# Reshaping a nanobody's interface with a DUF4160 protein

The starting design is a nanobody that lays its CDR2 alongside a strand of the target, a DUF4160 domain-containing protein.

Target sequence: MRVGAYKGYVISVFIRDEHCPPHVHVRGNGWDARFRFSFLDGDVELWDVEPERRQPPMAVLKEIRGAIMQRHYLARARRIWWEYLQTVCLENHSWDWEAREVLPGLLIQPGVYVIARARHDVVGQKTILNLVRAPGFVEIEL

Starting nanobody: DVQLQASGGGSVQAGGSLRLSCVASQNGMEFYTMGWYRQVPGSQRERVALIHKRIKYYAGSVEGRFTISRDNAKNSIYLQMNNLKPEDSAVYYCRAVRDGEYWGQGTQVTVSS

A model of the two together, with the target as the first chain:
């Protein structure tokens, strides 16, 4: 599914046989790059380039990263990922109330709650966390 | 010291709406966790809603009915309470936390059936 393009490089979310973390593919001349994105903040990171020997200059990859970080590209990537893959990739994670952050693992300790469900609200541009055995829920605005 | 002034309480019939306001005495409140708690006599204070930067918390009992918001230019947070129920009747307190903890004086909300 196409997210957009940057200087002719097509940015897509693949919707078949994909796994976490959330990511986009960018196809160049003889290479494919994957960039990780997040349902928790606006961060984007280069994951890899295949094949490595055909990797474009790092300056090109940094420009592409900057393009993906634009709000409308991220919103579209999150929407496509959520609508087709039905996950925000927070299975086996917990919420720390004091630190106000997501932690890896199904943690049992005071003030830390297992994430029972996590979903993306496309209209509201937020991630919603429902917690196991907690009296409430968390919204993270994106 | 941060001083908090809560207002907007009152009496309404079930199904009605109220908007609570909490004004802080200083700038920089975006770095605080701020929120609303409520208490009925003989019970512990209940956390109703919190806001810290891009993160909000809501008690399950107010889902879909209450909305917390922040206006940093006015050093204020708000609690929009819709579809009020008799069990929402309580004294509502504003709280701000960073290094220390500061409370407002509370505002009474009474919902009649």
């Amino acid at each position: 599914m196409r997210v957009g393009a940057y200087k002719g490089y097509v940015i897509s979310v693949f919707i078949r046989d994909e796994h976490c973390p959330p990511h986009v593919h960018v196809r160049g001349n003889g290479w494919d790059a994957r960039f990780r994105f997040s349902f928790l903040d606006g961060d984007v990171e280069l994951w890899d380039v295949e094949p490595e020997r055909r990797q474009p200059p790092m300056a090109v990859l940094k420009e592409i990263r900057g393009a993906i970080m634009q709000r409308h590209y991220l919103a579209r990537a999150r929407r496509i990922w959520w609508e087709y893959l039905q996950t925000v990739c927070l299975e086996n994670h917990s919420w720390d109330w004091e630190a106000r952050e997501v932690l890896p693992g199904l943690l049992i300790q005071p003030g830390v709650y297992v994430i029972a469900r996590a979903r993306h609200d496309v209209v509201g541009q937020k991630t919603i966390l429902n917690l196991v055995r907690a009296p409430g829920f968390v919204e993270i605005e994106l | 010291d941060v001083q908090l002034q809560a207002s907007g309480g009152g009496s309404v019939q079930a199904g009605g709406s109220l908007r609570l306001s909490c004004v802080a005495s200083q700038n920089g409140m975006e770095f605080y966790t701020m929120g609303w708690y409520r208490q009925v006599p003989g019970s512990q204070r209940e956390r109703v809603a919190l806001i810290h930067k891009r993160i909000k918390y809501y008690a399950g009992s107010v889902e879909g009915r209450f909305t917390i918001s922040r206006d940093n230019a006015k050093n204020s947070i708000y609690l929009q309470m819709n579809n009020l129920k008799p069990e929402d009747s309580a004294v509502y307190y504003c709280r701000a936390v960073r290094d220390g903890e500061y409370w407002g004086q509370g505002t009474q909300v009474t919902v009649s059936s």

Numbering runs sequentially along each chain, without an antibody scheme. All structures and changes in binding are computed, and none is confirmed by measurement.

Binder R54, K56, Y58 and G60 form backbone hydrogen bonds with target E141, E139, F137 and P135, respectively. Nearby binder side chains meet target W95, W97 and R100. Every mutation is in the binder, and each trial builds on the running best, initially this design.

## Trial 1

Binder R54 hydrogen-bonds to the backbone of target L40 and E141, while binder Y58 rests against target F137 and E139. Does R54M+Y58N compromise recognition of the target?

Yes, predicted recognition suffers badly, and no reliable pose emerges. Methionine lacks arginine's hydrogen-bond donors and asparagine lacks tyrosine's ring, so either could be responsible.

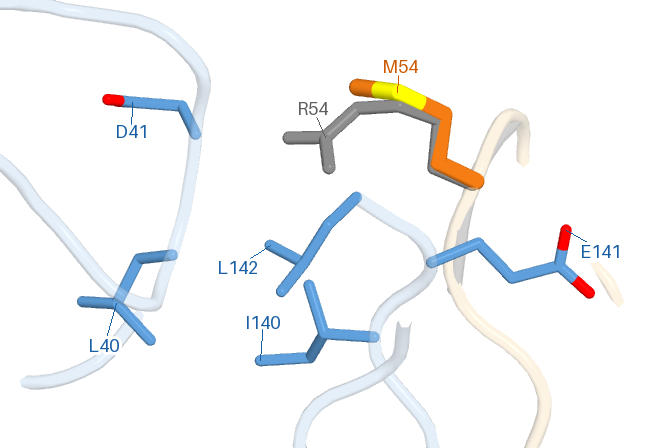
R54M is overlaid on the earlier pose near target L40 and E141, with old side chains gray, new ones orange and target residues blue. In every panel, a dashed line is a polar contact in that particular model; a bond that most other predictions lack is treated as absent in the text.

## Trial 2

Binder R54 and K56 both engage target E141, the lysine through a salt bridge, and binder A59 grazes target P135–F137. Would R54M+K56W+A59N mature affinity?

No, predicted affinity erodes sharply, and placement becomes uncertain. Removing two positive charges beside a glutamate is a plausible cause.

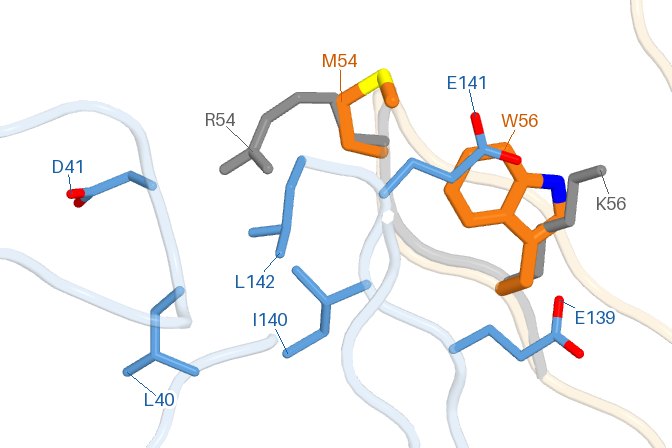
R54M+K56W is overlaid on the earlier pose near target E139 and E141.

## Trial 3

Binder Y58 leans on target F137 and E139, and its neighbor A59 makes only glancing contact. Does Y58M+A59N compromise binding?

Yes, predicted binding weakens. M58 keeps the backbone bond and packing with target F137 but loses E139, while N59 remains peripheral. A broad ring may cover this surface better.

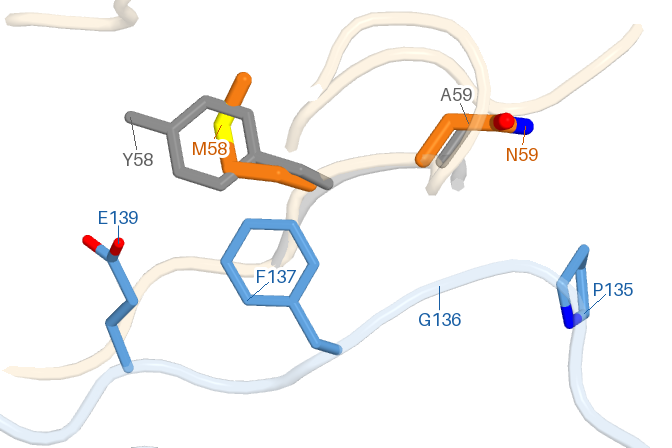
Y58M+A59N appears with target F137 and E139.

## Trial 4

Binder R54 reaches the backbone of target L40, and binder K56 pairs with target E141. Is R54W+K56S predicted to strengthen or weaken binding?

It is predicted to weaken it greatly, leaving no dependable pose. Neither replacement can form a salt bridge, and tryptophan may also fit poorly.

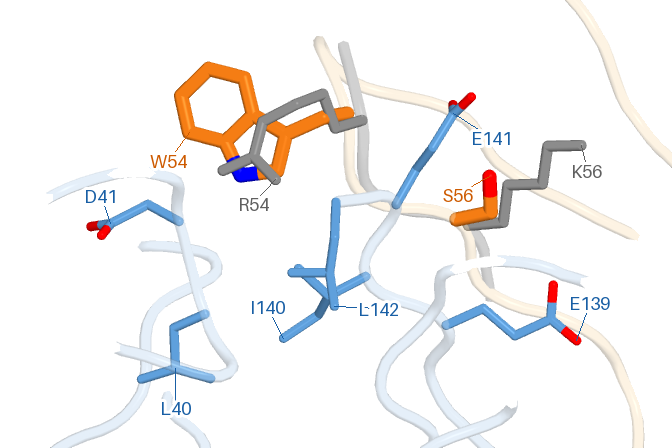
R54W+K56S appears with target L40, E139 and E141.

## Trial 5

Binder K56, Y57 and Y58 contact target E141, W97 and F137, respectively. Is K56Q+Y57K+Y58T expected to keep, gain or lose binding?

A large loss is expected, with the complex poorly defined. Giving up a salt bridge and two packing rings together probably removes too much support.

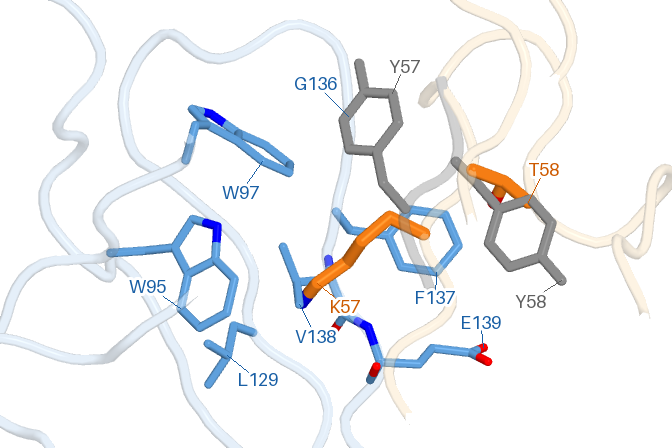
Y57K+Y58T is overlaid on the earlier pose near target W97 and F137.

## Trial 6

Binder I55 nestles against target W95 and R100, followed by K56 at target E141 and Y57 at target W97. Does I55V+K56N+Y57V compromise recognition?

Yes, severely in the prediction, which finds no convincing arrangement. The valines may be too short to reach the tryptophans, and asparagine gives up the charge pair.

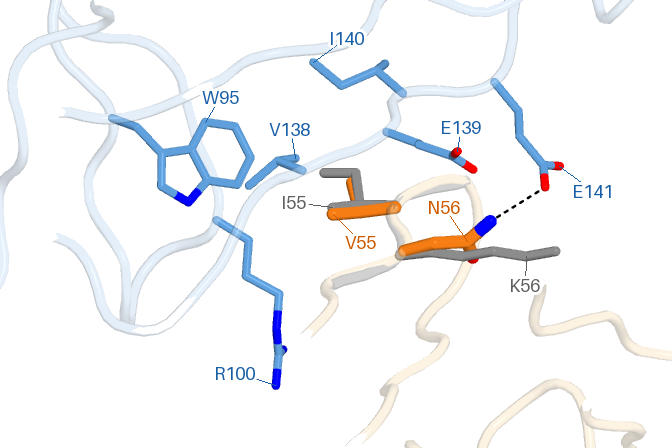
I55V+K56N appears with target W95, R100 and E141.

## Trial 7

Binder T33, in CDR1, hydrogen-bonds to target R100, and binder R54 to the backbone of target L40 and E141. Would T33Y+R54M mature affinity?

No, modelled affinity falls steeply and the pose is uncertain. R54M recurs from trials 1 and 2, making it a suspect, though tyrosine could also crowd target R100.

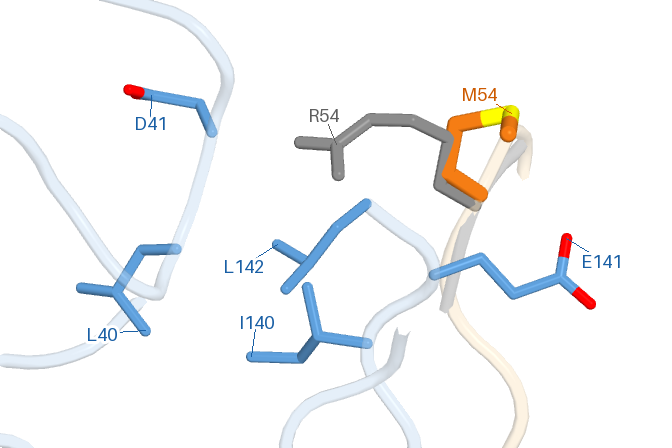
R54M appears with target L40, D41 and E141.

## Trial 8

Binder I55 touches target W95 and R100, and binder Y57 touches target W97 and G136. Does I55F+Y57N compromise binding?

Yes, computed binding drops heavily, without a trustworthy pose. Phenylalanine may not fit isoleucine's space, and polar asparagine offers a tryptophan little packing surface.

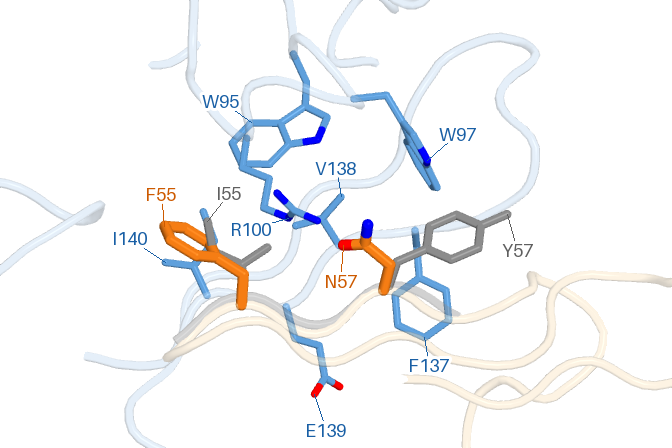
I55F+Y57N appears with target W95, W97 and R100.

## Trial 9

Binder R54 lies against target E141, and binder I55 against target W95 and R100. Is R54S+I55Y predicted to strengthen or weaken binding?

Predicted binding is much weaker, and the nanobody finds no clear position. Serine probably cannot span arginine's hydrogen bonds, while tyrosine may be too bulky.

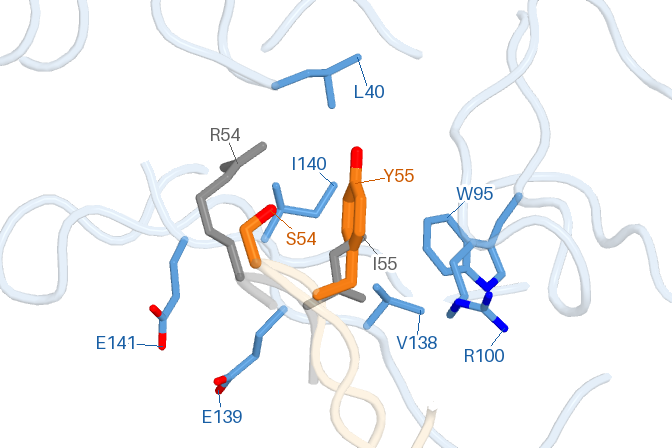
R54S+I55Y appears with target L40, W95 and E141.

## Trial 10

Binder H52 packs against and hydrogen-bonds to target R100, while R54 meets target E141 and Y58 meets target F137. Is H52Q+R54Y+Y58K expected to keep, gain or lose binding?

It is expected to lose a great deal, with no credible pose. Three contact points change at once, so the cause remains unresolved.

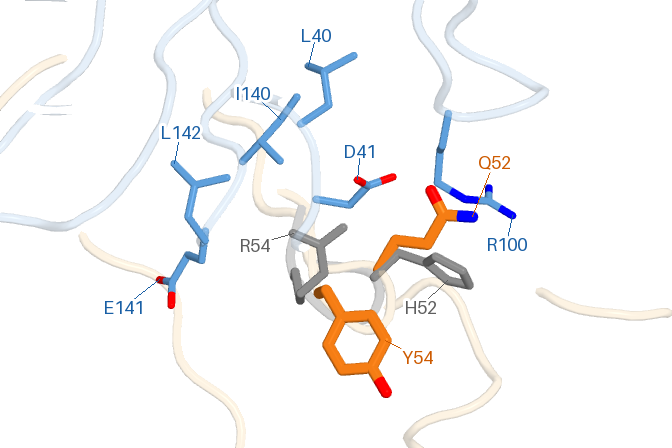
H52Q+R54Y is overlaid on the earlier pose near target R100 and E141.

## Trial 11

Binder H52 contacts target R100, binder Y58 covers target F137, and binder A59 skims target P135–F137. Does H52N+Y58R+A59I compromise recognition?

Yes, modelled recognition is far poorer and placement is unreliable. Losing both rings may cost packing, and isoleucine could crowd the neighboring backbone.

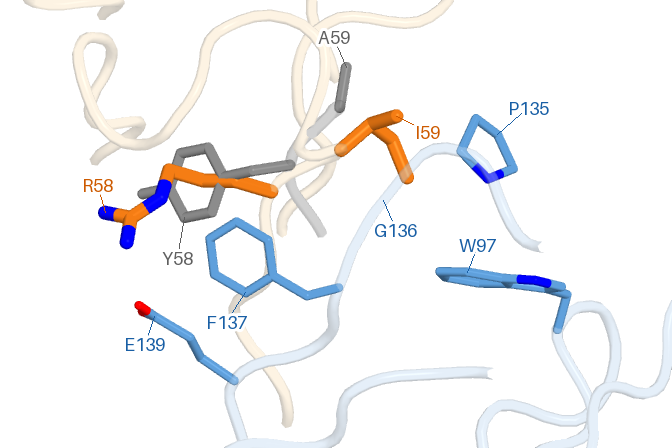
Y58R+A59I is overlaid on the earlier pose near target P135, G136 and F137.

## Trial 12

Binder T33 hydrogen-bonds to target R100, and binder K56 forms a salt bridge with target E141. Would T33V+K56R mature affinity?

Yes, predicted affinity improves, and this becomes the running best. V33 trades the hydrogen bond for light packing on target R100. R56 keeps both the salt bridge and the backbone bond to target E139. Arginine's broader charged group may suit the glutamate, but either mutation could supply the gain.

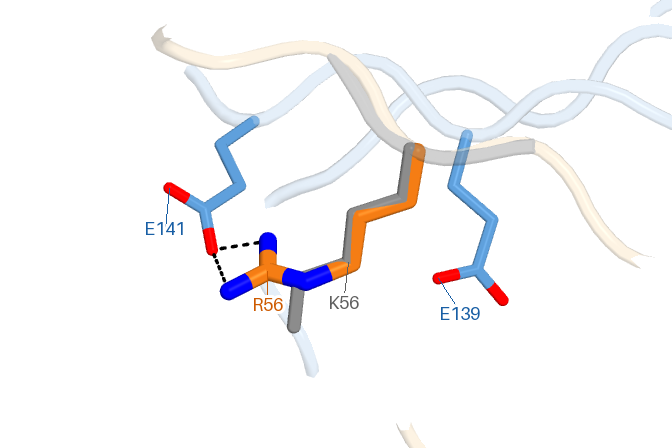
K56R appears with target E139 and E141.

## Trial 13

Binder Y57 touches target W97 and G136, now also hydrogen-bonding to the G136 backbone. Binder V97, in CDR3, has no lasting target contact. Does Y57I+V97A compromise binding?

No, predicted binding strengthens, and both mutations carry forward. I57 packs against target W97 and R100, while binder A97 still makes no steady contact. The gain comes despite losing binder G60's bond to target P135. Isoleucine may fit this patch better than tyrosine, with more reach than valine.

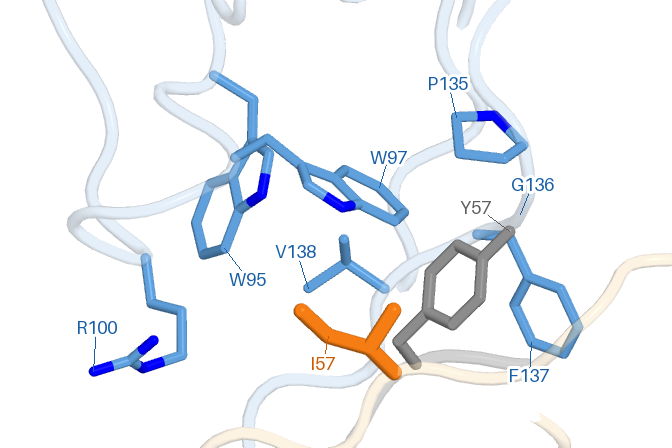
Y57I appears with target W95, W97 and R100.

## Trial 14

Binder R56 pairs with target E141, and binder I57 contacts target W97 and R100. Is R56K+I57Y predicted to strengthen or weaken binding?

It is predicted to weaken it, so the running best stands. K56 keeps its backbone bond but lacks the salt bridge here. Y57 exchanges target R100 for G136, and binder G60 regains its bond to target P135. Binder V33 and A97 remain, so R56, I57 or both appear to contribute.

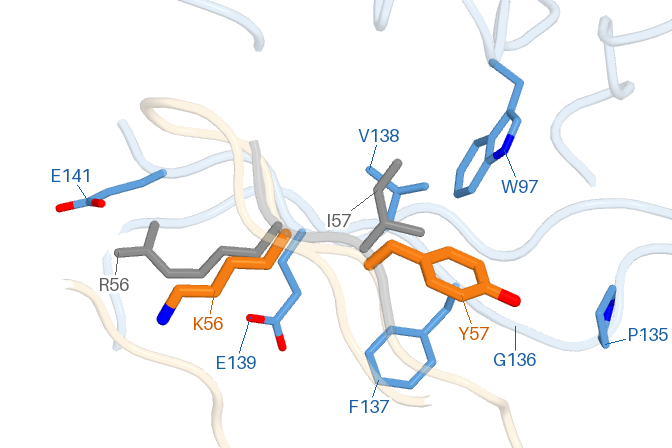
R56K+I57Y appears with target W97, G136 and E141.

## Trial 15

Binder R54 bonds to the backbone of target L40 and E141 and now also rests on D41. Binder I55 touches target W95, R100 and I140. Is R54K+I55T expected to keep, gain or lose binding?

A large loss is expected, with no well-defined pose. Lysine preserves the charge, so arginine's hydrogen-bonding geometry, isoleucine's nonpolar bulk or both probably matter.

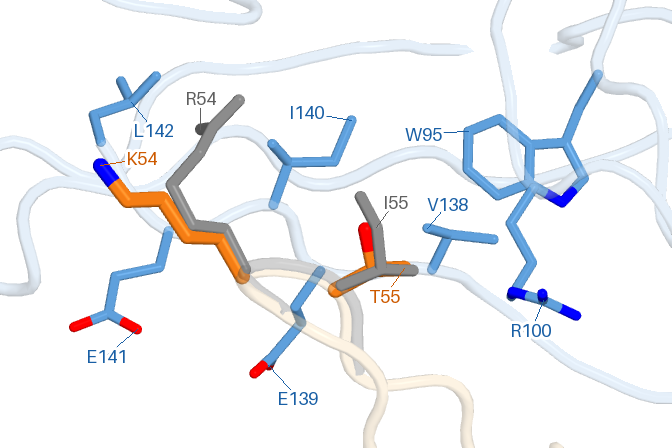
R54K+I55T appears with target W95, I140 and E141.

## Trial 16

Binder V33 brushes target R100, R56 pairs with target E141, and I57 meets target W97 and R100. Does V33T+R56K+I57Y compromise recognition?

Yes, predicted recognition declines, and the running best is retained. T33 and G60 recover their hydrogen bonds, and K56 holds the salt bridge, but Y57 again misses target R100. Those hydrogen bonds may matter less than packing around target W97 and R100.

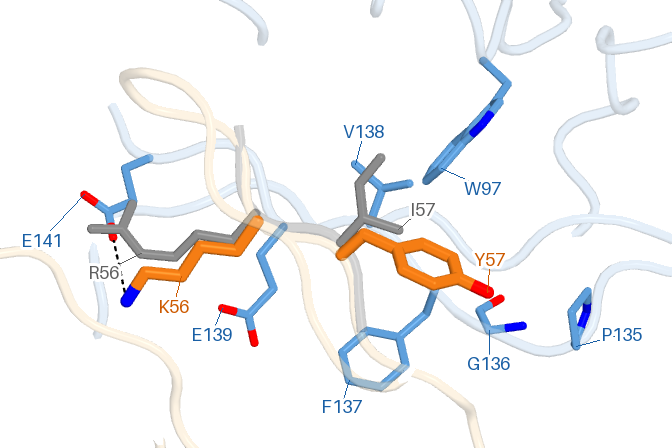
R56K+I57Y appears with target W97, E139 and E141.

## Trial 17

Binder V33 makes slight contact with target R100, while binder F31 and K53 have no persistent target contacts. Would F31D+V33P+K53R mature affinity?

Yes, predicted affinity rises, giving a new running best. P33 packs against target R100, whereas D31 and R53 make no steady contact. Proline may sit more snugly or stiffen CDR1, though indirect effects from the other two mutations remain possible.

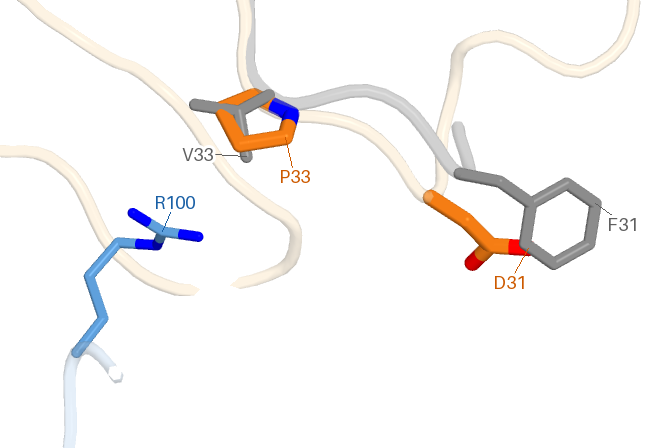
F31D+V33P appears with target R100.

## What this target wants

The best design overall comes from trial 17 and differs from the start by F31D+T33P+K53R+K56R+Y57I+V97A. Its predicted binding is far better than the starting design's, and its interface is modelled with confidence.

Final nanobody: DVQLQASGGGSVQAGGSLRLSCVASQNGMEDYPMGWYRQVPGSQRERVALIHRRIRIYAGSVEGRFTISRDNAKNSIYLQMNNLKPEDSAVYYCRAARDGEYWGQGTQVTVSS

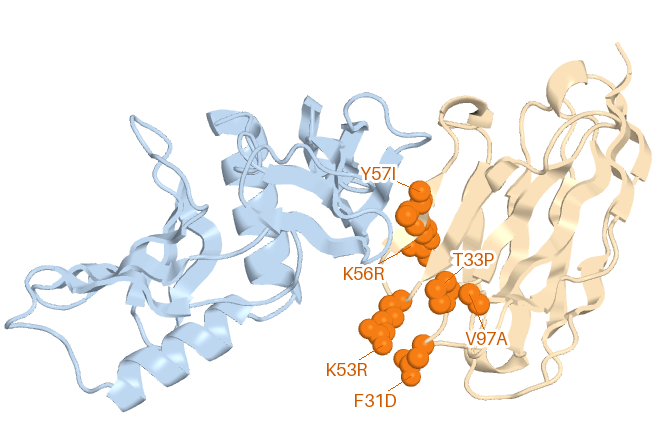
The final complex shows the target in pale blue and the binder in pale orange, with changed side chains as orange spheres.

The predictions favor a CDR2 whose backbone pairs with target F137, E139 and E141 through binder positions 58, 56 and 54. They favor arginine at 54, reaching the backbone of target L40 and E141, and a positive side chain at 56, probably best arginine, for target E141. Tyrosine at 58 covers target F137 and E139.

Across target W95, W97, R100 and I140, they favor branched nonpolar packing from binder I55 and I57. Binder H52 and a compact residue at 33, here proline, also meet target R100. Framework residues R47 and E63 add contacts with target W97 and F137, respectively.

The predictions argue against replacing binder H52, R54, I55 or Y58, removing the charge at 56, or placing lysine or asparagine at 57. Because every trial combines mutations, these preferences are inferences rather than isolated effects.